Mutations in an antibody Fv directed at ribonuclease VapC

The target is the bacterial ribonuclease VapC: MENRRILIDTSILIDYYRKKDKEKTLLYKLIQNYKLSISTITEFEYIVGFQNKDLDFGYSFLKFVEILDFDSNCVRVSRRIYNDLKKENKLIELPDIFIAATALSNNLKLATFNIQHFERIKELNLIKSL

The starting heavy chain (HC) and light chain (LC), each numbered sequentially, are: VH: EVQLVQSGAEVKKPGASVKVSCKASGYTFSSDIAYWVRQAPGQGLEWIGEIFTPFGLQNFNEKFKSRATLTVDTSTSTAYLELSSLRSEDTAVYYCARDFGMEYWGQGTLVTVSS VL: DIQMTQSPSSLSASVGDRVTITCKASQNVSTFLAWFQQKPGKAPKGLIRSANTLQSGVPSRFSGSGSGTDFTLTISSLQPEDFATYYCQQHHKRTSTFGQGTKVEIK

Structure prediction before any mutation:
């Protein structure tokens, strides 16, 4: 398969939104090498700030990526991650646990600026070479 | 003012390809979607596909996916539709539309496919 | 694929009439539904976006309502310039589909 599918988190998408030169974003670099997906958690975190009249704009980029549902399997994986991190006193924010569970449930690597949080999840494969 | 100007009418034989252009002016293009829609004589509107700039990401109507190519030249603000392996049923007016939500439309390009 | 079915396919009406056109989606499209007007020989023109948001420059006699699968375009008092074909269009997620059109003719 020439293009590999990856999951990106909210930090990647916000960087794209905020930068004026879209070609200098990490998102632009990732698109050159990967087929992108996001979780429904990231979908919410990204568009929650848009007014109803601006939803078409908020979804302008998201129409071109796969949006992965947070289903019951994601719930079971999230519970496992939560319990493992709690035992080690290394808990991270619940939305990040849900995003990681989406990646694991779909056998995807994760691209994020928030390396320090996500690297606590041993089985999660992070994109390392960007 | 925003204007979309499409290339002129074309007459093609079955099996040929056609490339329709859509040049935008009066509009900022840091991020944009170019849409392509066609209308056969006496028929309704049919979405062909769309391309998101600057990334070149595309969505297609499955009917056209194997034969349609969408590109954008950002330096000239011009979007292109190339449709290959033309058949007589591809005779239609081809429209481009731009901006999120298809706010701006070109004048249409008649493509006639006949022997 | 999401199918969009408009009703009626055509109608005849008099100036001043209230005209209602419906559009039904085969799947939930949330509020990602637009309405377009097309006159013969012209490109389509946007009327409504996001199911109920009037486009700039469109007369207030036009209105849209609905969400999910059932949508309505209403012209509260038909004017001579409103004789045209009207299309709904879903643009939910990765696909876009137009309805088959509704031709509004003068009686």
């Amino acid at each position: 398969m020439e293009n590999r599918r990856i999951l990106i988190d909210t930090s990647i998408l916000i960087d794209y939104y905020r930068k004026k030169d879209k070609e200098k974003t990490l998102l632009y670099k990732l698109i050159q090498n990967y087929k992108l997906s996001i979780s429904t958690i990231t979908e919410f975190e990204y568009i929650v700030g848009f007014q109803n009249k601006d939803l078409d704009f908020g979804y302008s980029f998201l129409k071109f990526v796969e949006i992965l549902d947070f289903d019951s399997n994601c719930v079971r994986v999230s519970r496992r991650i939560y319990n493992d991190l709690k035992k080690e006193n290394k808990l991270i924010e619940l939305p990040d646990i849900f995003i990681a569970a989406t990646a694991l449930s779909n056998n995807l690597k994760l691209a994020t600026f928030n390396i320090q949080h996500f690297e606590r999840i041993k089985e999660l494969n992070l994109i390392k070479s960007l | 003012e925003v204007q979309l100007v499409q290339s002129g009418a074309e007459v093609k034989k079955p099996g040929a390809s056609v490339k329709v252009s859509c040049k935008a002016s009066g509009y900022t293009f840091s991020s944009d979607i170019a849409y392509w829609v066609r209308q056969a004589p006496g028929q309704g509107l049919e979405w062909i596909g769309e391309i998101f700039t600057p990334f070149g990401l595309q969505n297609f109507n499955e009917k056209f996916k194997s034969r349609a190519t969408l590109t954008v030249d950002t330096s000239t603000s011009t979007a292109y539709l190339e449709l290959s392996s033309l058949r007589s049923e591809d005779t239609a007016v081809y429209y481009c539309a731009r901006d999120f939500g298809m706010e701006y439309w070109g004048q249409g390009t008649l493509v006639t496919v006949s022997s | 694929d999401i199918q969009m079915t408009q009703s009626p396919s055509s109608l005849s009406a008099s100036v001043g009439d209230r005209v209602t056109i419906t559009c039904k989606a085969s799947q939930n499209v949330s509020t990602f539904l637009a309405w377009f007007q097309q006159k013969p020989g012209k490109a389509p023109k946007g009327l409504i976006r996001s199911a109920n948001t009037l486009q700039s420059g469109v007369p207030s006699r036009f209105s849209g309502s609905g969400s999910g699968t059932d949508f309505t375009l209403t012209i509260s008092s038909l004017q001579p310039e409103d004789f045209a074909t009207y299309y709904c269009q879903q643009h939910h997620k990765r696909t876009s589909t137009f309805g088959q059109g509704t031709k509004v003719e003068i009686k």

All structures and binding effects described here are computed predictions, not measurements.

1. The first candidate, HC F52->I in CDR-H2, ranks far lower than the starting design, which remains the incumbent. The original phenylalanine lies against S60, F61 and F64 on a helical surface of the target. With isoleucine, the complex cannot be modelled reliably. A flat aromatic ring probably covers this largely hydrophobic patch in a way that a smaller, branched side chain cannot.

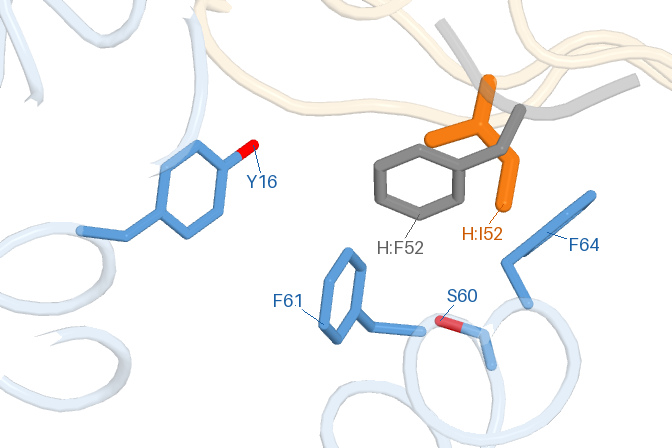
HC F52->I is shown with target Y16, S60, F61 and F64, with the old side chain in gray, the new one in orange and target residues in blue. Here and below, any dashes link polar atoms that lie close in one sampled model; the text goes by what most predictions agree on, which may be fewer bonds.

2. The framework mutation LC R49->Y also ranks far lower and is discarded. Arginine forms a salt bridge with target D56 and a hydrogen bond to the backbone of target K53. No dependable placement emerges for the tyrosine variant, but the loss of a positive charge facing the aspartate is a likely cause.

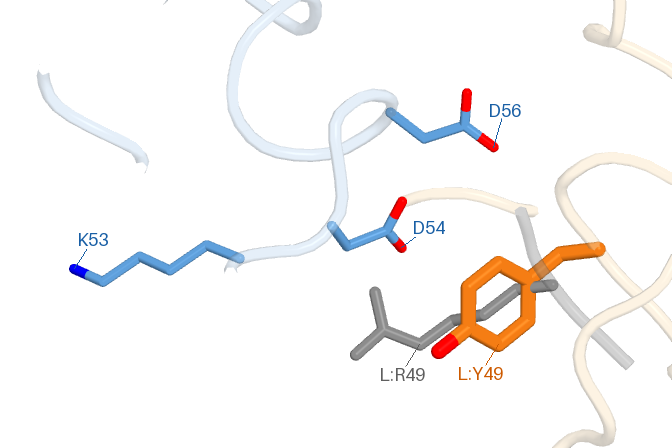
LC R49->Y is shown beside target K53, D54 and D56.

3. With HC Y35->D in CDR-H1, the candidate ranks far below the incumbent. Tyrosine only grazes target K63, and the position of the aspartate variant is uncertain. Although an acid could in principle pair with that lysine, no benefit appears. So slight a contact does not explain the drop; the ring may instead support the antibody's own binding loops.

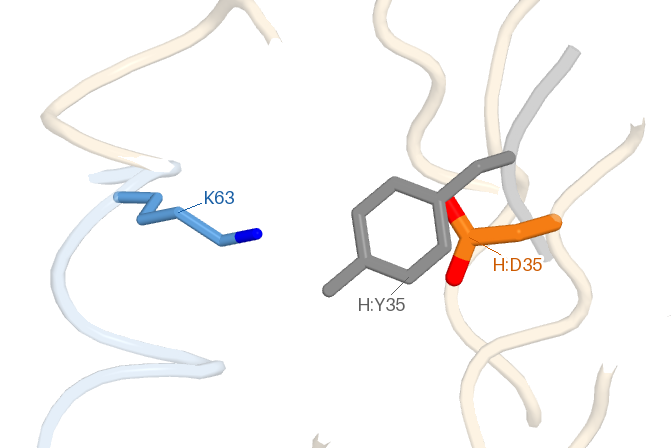
HC Y35->D is shown near target K63.

4. HC S30->L, also in CDR-H1, lowers the rank sharply. The serine makes only marginal contact with target K22, and the leucine variant yields no trustworthy binding geometry. A larger hydrophobic side chain may be hard to accommodate at this polar edge, although the contacts do not establish a cause.

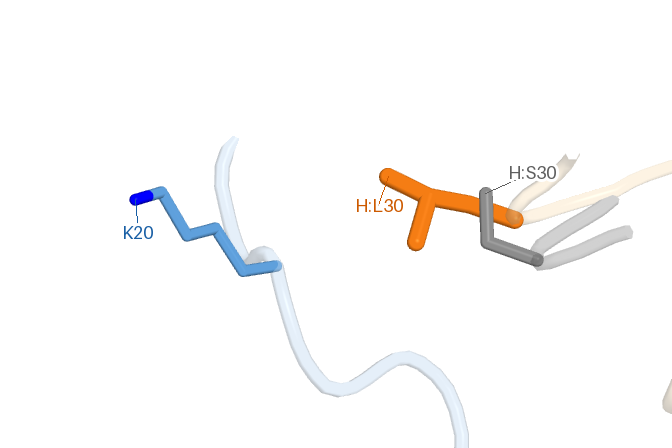
HC S30->L is shown with target K20.

5. The framework mutation LC R49->L gives a candidate that ranks far lower. Leucine can reproduce neither the salt bridge to target D56 nor a side-chain hydrogen bond to the backbone of target K53, and its own contacts cannot be assigned with confidence. Since aromatic and aliphatic replacements both fare badly, arginine's charge and reach probably matter more than bulk alone.

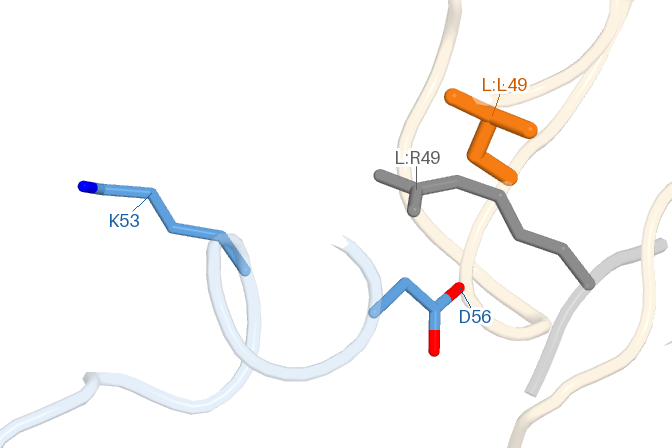
LC R49->L is shown beside target K53 and D56.

6. HC S30->P in CDR-H1 leaves the rank about the same, so the incumbent stays. Serine's light contact with target K22 gives way to a proline with no persistent partner, and neighbouring HC S31 loses its hydrogen bond to target Y16. Neither interaction seems essential in this setting. Proline is more compact than leucine, which may be why it is better tolerated.

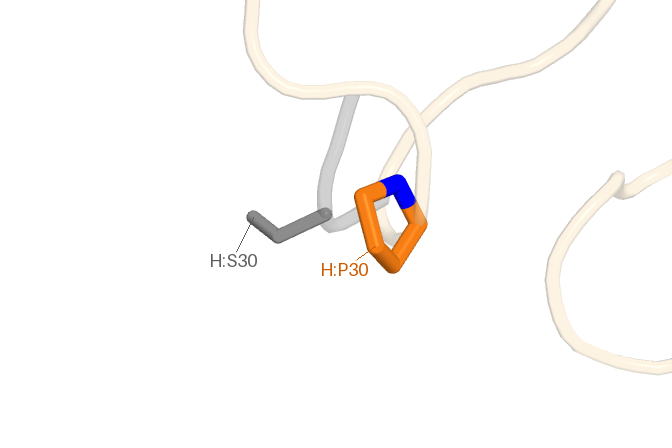
HC S30->P is shown with no target residue near enough to be drawn.

7. The candidate carrying LC S50->N in CDR-L2 ranks higher and becomes the incumbent. Serine merely brushes target N52 and D56, whereas asparagine forms a hydrogen bond to D56. The longer amide side chain plausibly closes a gap, giving another polar partner to the aspartate that pairs with LC R49. Elsewhere, HC P54 gains contact with target Y28, which may also contribute.

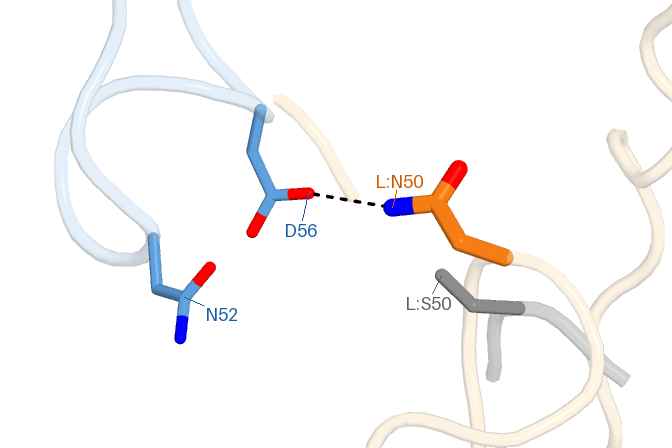
LC S50->N is shown with target N52 and D56.

8. Made on this new incumbent, HC I33->F in CDR-H1 ranks lower and is not kept. Both side chains rest against target S60 and F64, so the larger ring finds no new partner. Meanwhile, HC E50 loses its contact with target F64, and HC N59 loses its hydrogen bond to the backbone of target K63. The added bulk appears to disturb how neighbouring residues fit the helix.

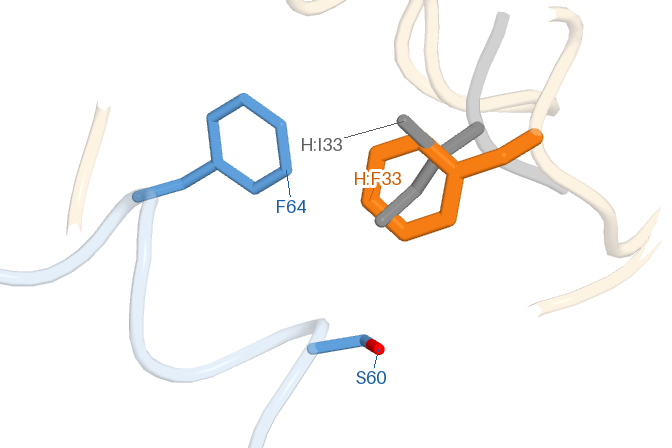
HC I33->F is shown against target S60 and F64.

9. A far lower rank follows from HC Q58->A in CDR-H2. Glutamine and alanine both only skim target F64, and the changes occur elsewhere. HC S31 gains contact with target F57, and the backbone of LC H91 gains a hydrogen bond to target K63. In exchange, HC P54 loses contact with target E23 and Y28, as does HC F100 with target D56. These scattered changes suggest a shift in how the antibody sits, perhaps because alanine gives the loop less support.

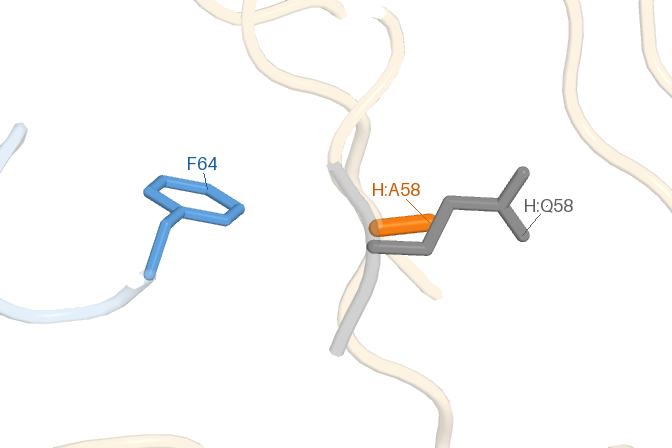
HC Q58->A is shown near target F64.

10. LC R94->K in CDR-L3 ranks lower than the incumbent. Arginine lies against V65 in a target loop, while lysine makes only glancing contact with target K63 and V65. The positive charge is conserved, so the decline may reflect looser packing by lysine, which lacks arginine's broad, planar end group.

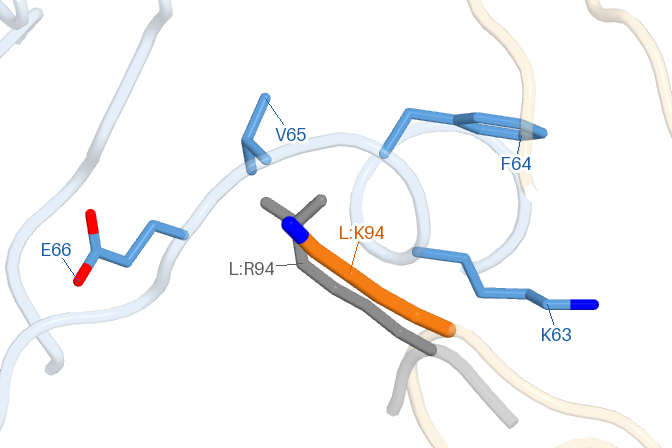
LC R94->K is shown with target K63, F64, V65 and E66.

11. HC F55->L in CDR-H2 ranks higher and is carried forward alongside LC S50->N. Leucine contacts the same target residues as phenylalanine: Y16, L27, Y28, I31 and F61. Nearby, HC F52 gains contact with target F57, while HC P54 loses contact with target E23. The smaller side chain may fit this hydrophobic pocket between helices more easily, allowing HC F52 to settle further onto the target's aromatic surface.

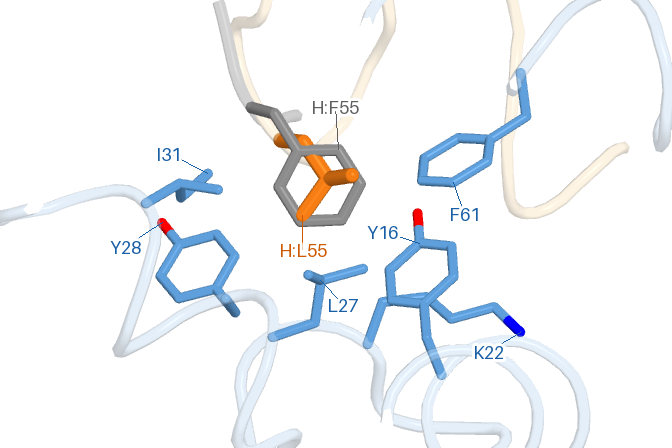
HC F55->L is shown among target Y16, K22, L27, Y28, I31 and F61.

12. Against the updated incumbent, LC R94->V in CDR-L3 ranks about equally and is not adopted. Arginine now has only faint contact with target K63, F64, V65 and E66, and valine retains just a light touch on K63. Neither charge nor length seems necessary here. The contrast with lysine may arise because arginine is already less engaged in this incumbent, but the contacts leave the question open.

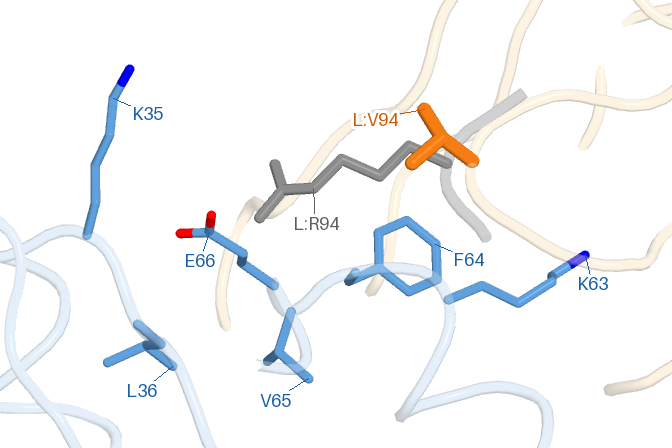
LC R94->V is shown with target K35, L36, K63, F64, V65 and E66.

13. The rank is essentially unchanged by HC S31->N in CDR-H1, and serine stays. Asparagine preserves the hydrogen bond to target Y16 and adds packing against target Y16 and F57. The extra contact brings no predicted gain in binding, possibly because partly burying a polar amide carries an offsetting cost.

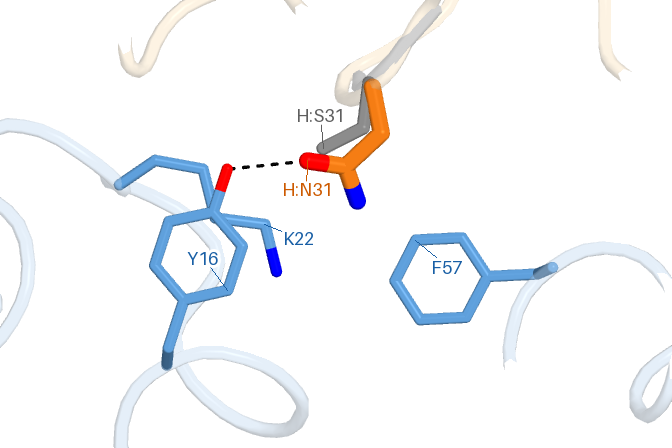
HC S31->N is shown with target Y16, K22 and F57.

14. LC F32->L in CDR-L1 ranks roughly level with the incumbent, which is retained. Leucine sits against target Y59, as phenylalanine does. This contact appears to be served by hydrophobic surface, with no particular need for two aromatic rings to meet.

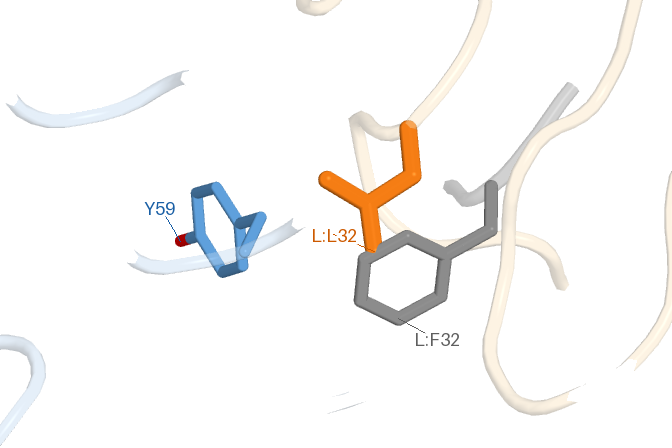
LC F32->L is shown beside target Y59.

15. With HC Q58->F in CDR-H2, the rank hardly moves and glutamine is kept. Both residues make only slight contact with target F64. The tolerance of phenylalanine, set against the large drop with alanine, suggests that side-chain size matters more than polarity here, perhaps in maintaining the shape of the loop.

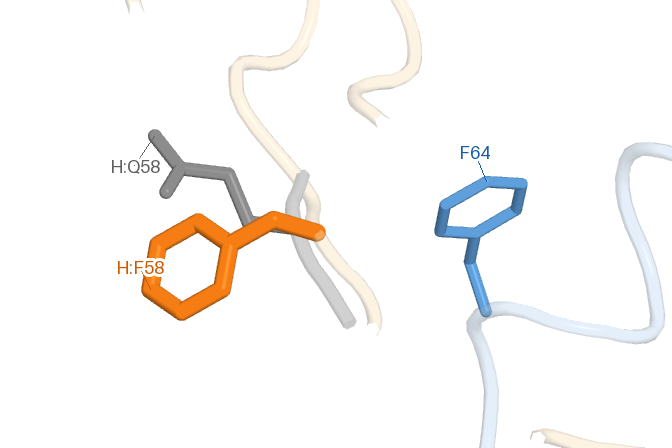
HC Q58->F is shown near target F64.

16. HC P54->W in CDR-H2 ranks far lower and is discarded. Proline fits against target K22, whereas tryptophan gives up that contact and only grazes target Y16 and Y28. Proline's constrained backbone may help present HC F52 and L55 to the target, and the bulky indole may also lack room. This mutation cannot separate the two effects.

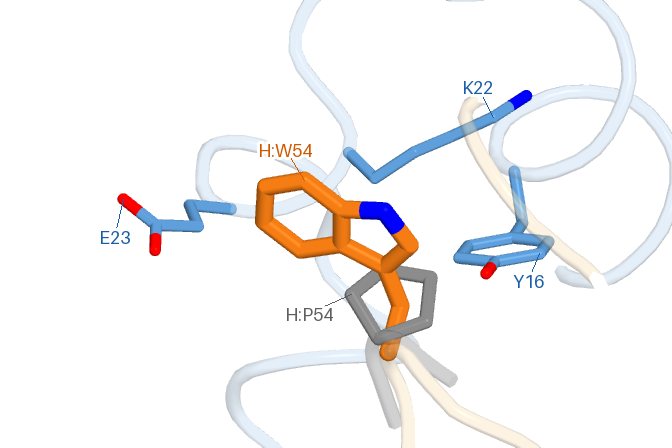
HC P54->W is shown with target Y16, K22 and E23.

The best design overall is HC F55->L/LC S50->N. It ranks far higher than the starting design, and its interface is predicted with moderate confidence. Its sequence is: VH: EVQLVQSGAEVKKPGASVKVSCKASGYTFSSDIAYWVRQAPGQGLEWIGEIFTPLGLQNFNEKFKSRATLTVDTSTSTAYLELSSLRSEDTAVYYCARDFGMEYWGQGTLVTVSS VL: DIQMTQSPSSLSASVGDRVTITCKASQNVSTFLAWFQQKPGKAPKGLIRNANTLQSGVPSRFSGSGSGTDFTLTISSLQPEDFATYYCQQHHKRTSTFGQGTKVEIK

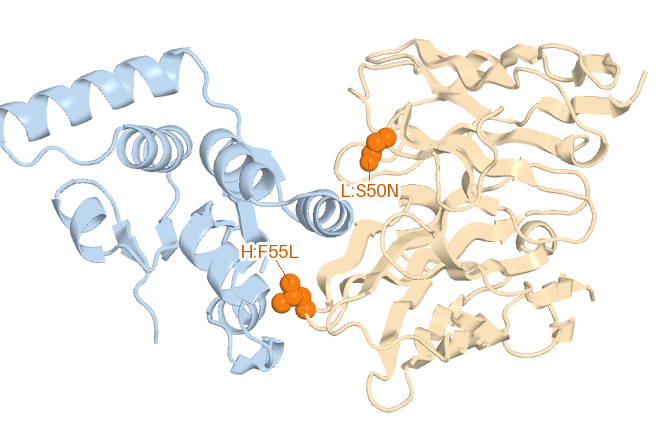
The whole final complex is shown with the target in pale blue, the binder in pale orange and the side chains that differ from the start as orange spheres.

The predictions favor a binder that covers the hydrophobic face of VapC's helices with closely fitted side chains, chiefly from CDR-H2. At HC 52, they favor an aromatic ring against target Y16, F57, F61 and F64. At HC 55, leucine is preferred to phenylalanine in the pocket formed by target Y16, L27, Y28, I31 and F61. HC I33 and L57 add aliphatic contact with target F64, HC P54 meets target K22, and HC F100 covers target F57 and S60. At LC 32, either phenylalanine or leucine serves against target Y59.

Around this core, the predictions favor polar partners for the target's charged residues. Target D56 is best served by the positive charge of LC R49 together with asparagine at LC 50, although the hydrogen bond seen when that asparagine is introduced is not among the final model's main contacts. Target K63 forms a salt bridge with HC E50 and a backbone hydrogen bond with HC N59. These two binder positions, like HC L57 and F100, are never mutated, so their importance is inferred from the modelled contacts alone.

The predictions disfavor uncharged replacements at LC 49, large rings at HC 33 and 54, isoleucine at HC 52, leucine at HC 30 and lysine at LC 94. They also disfavor aspartate at HC 35 and alanine at HC 58, where a substantial side chain seems to matter even though it scarcely reaches the target.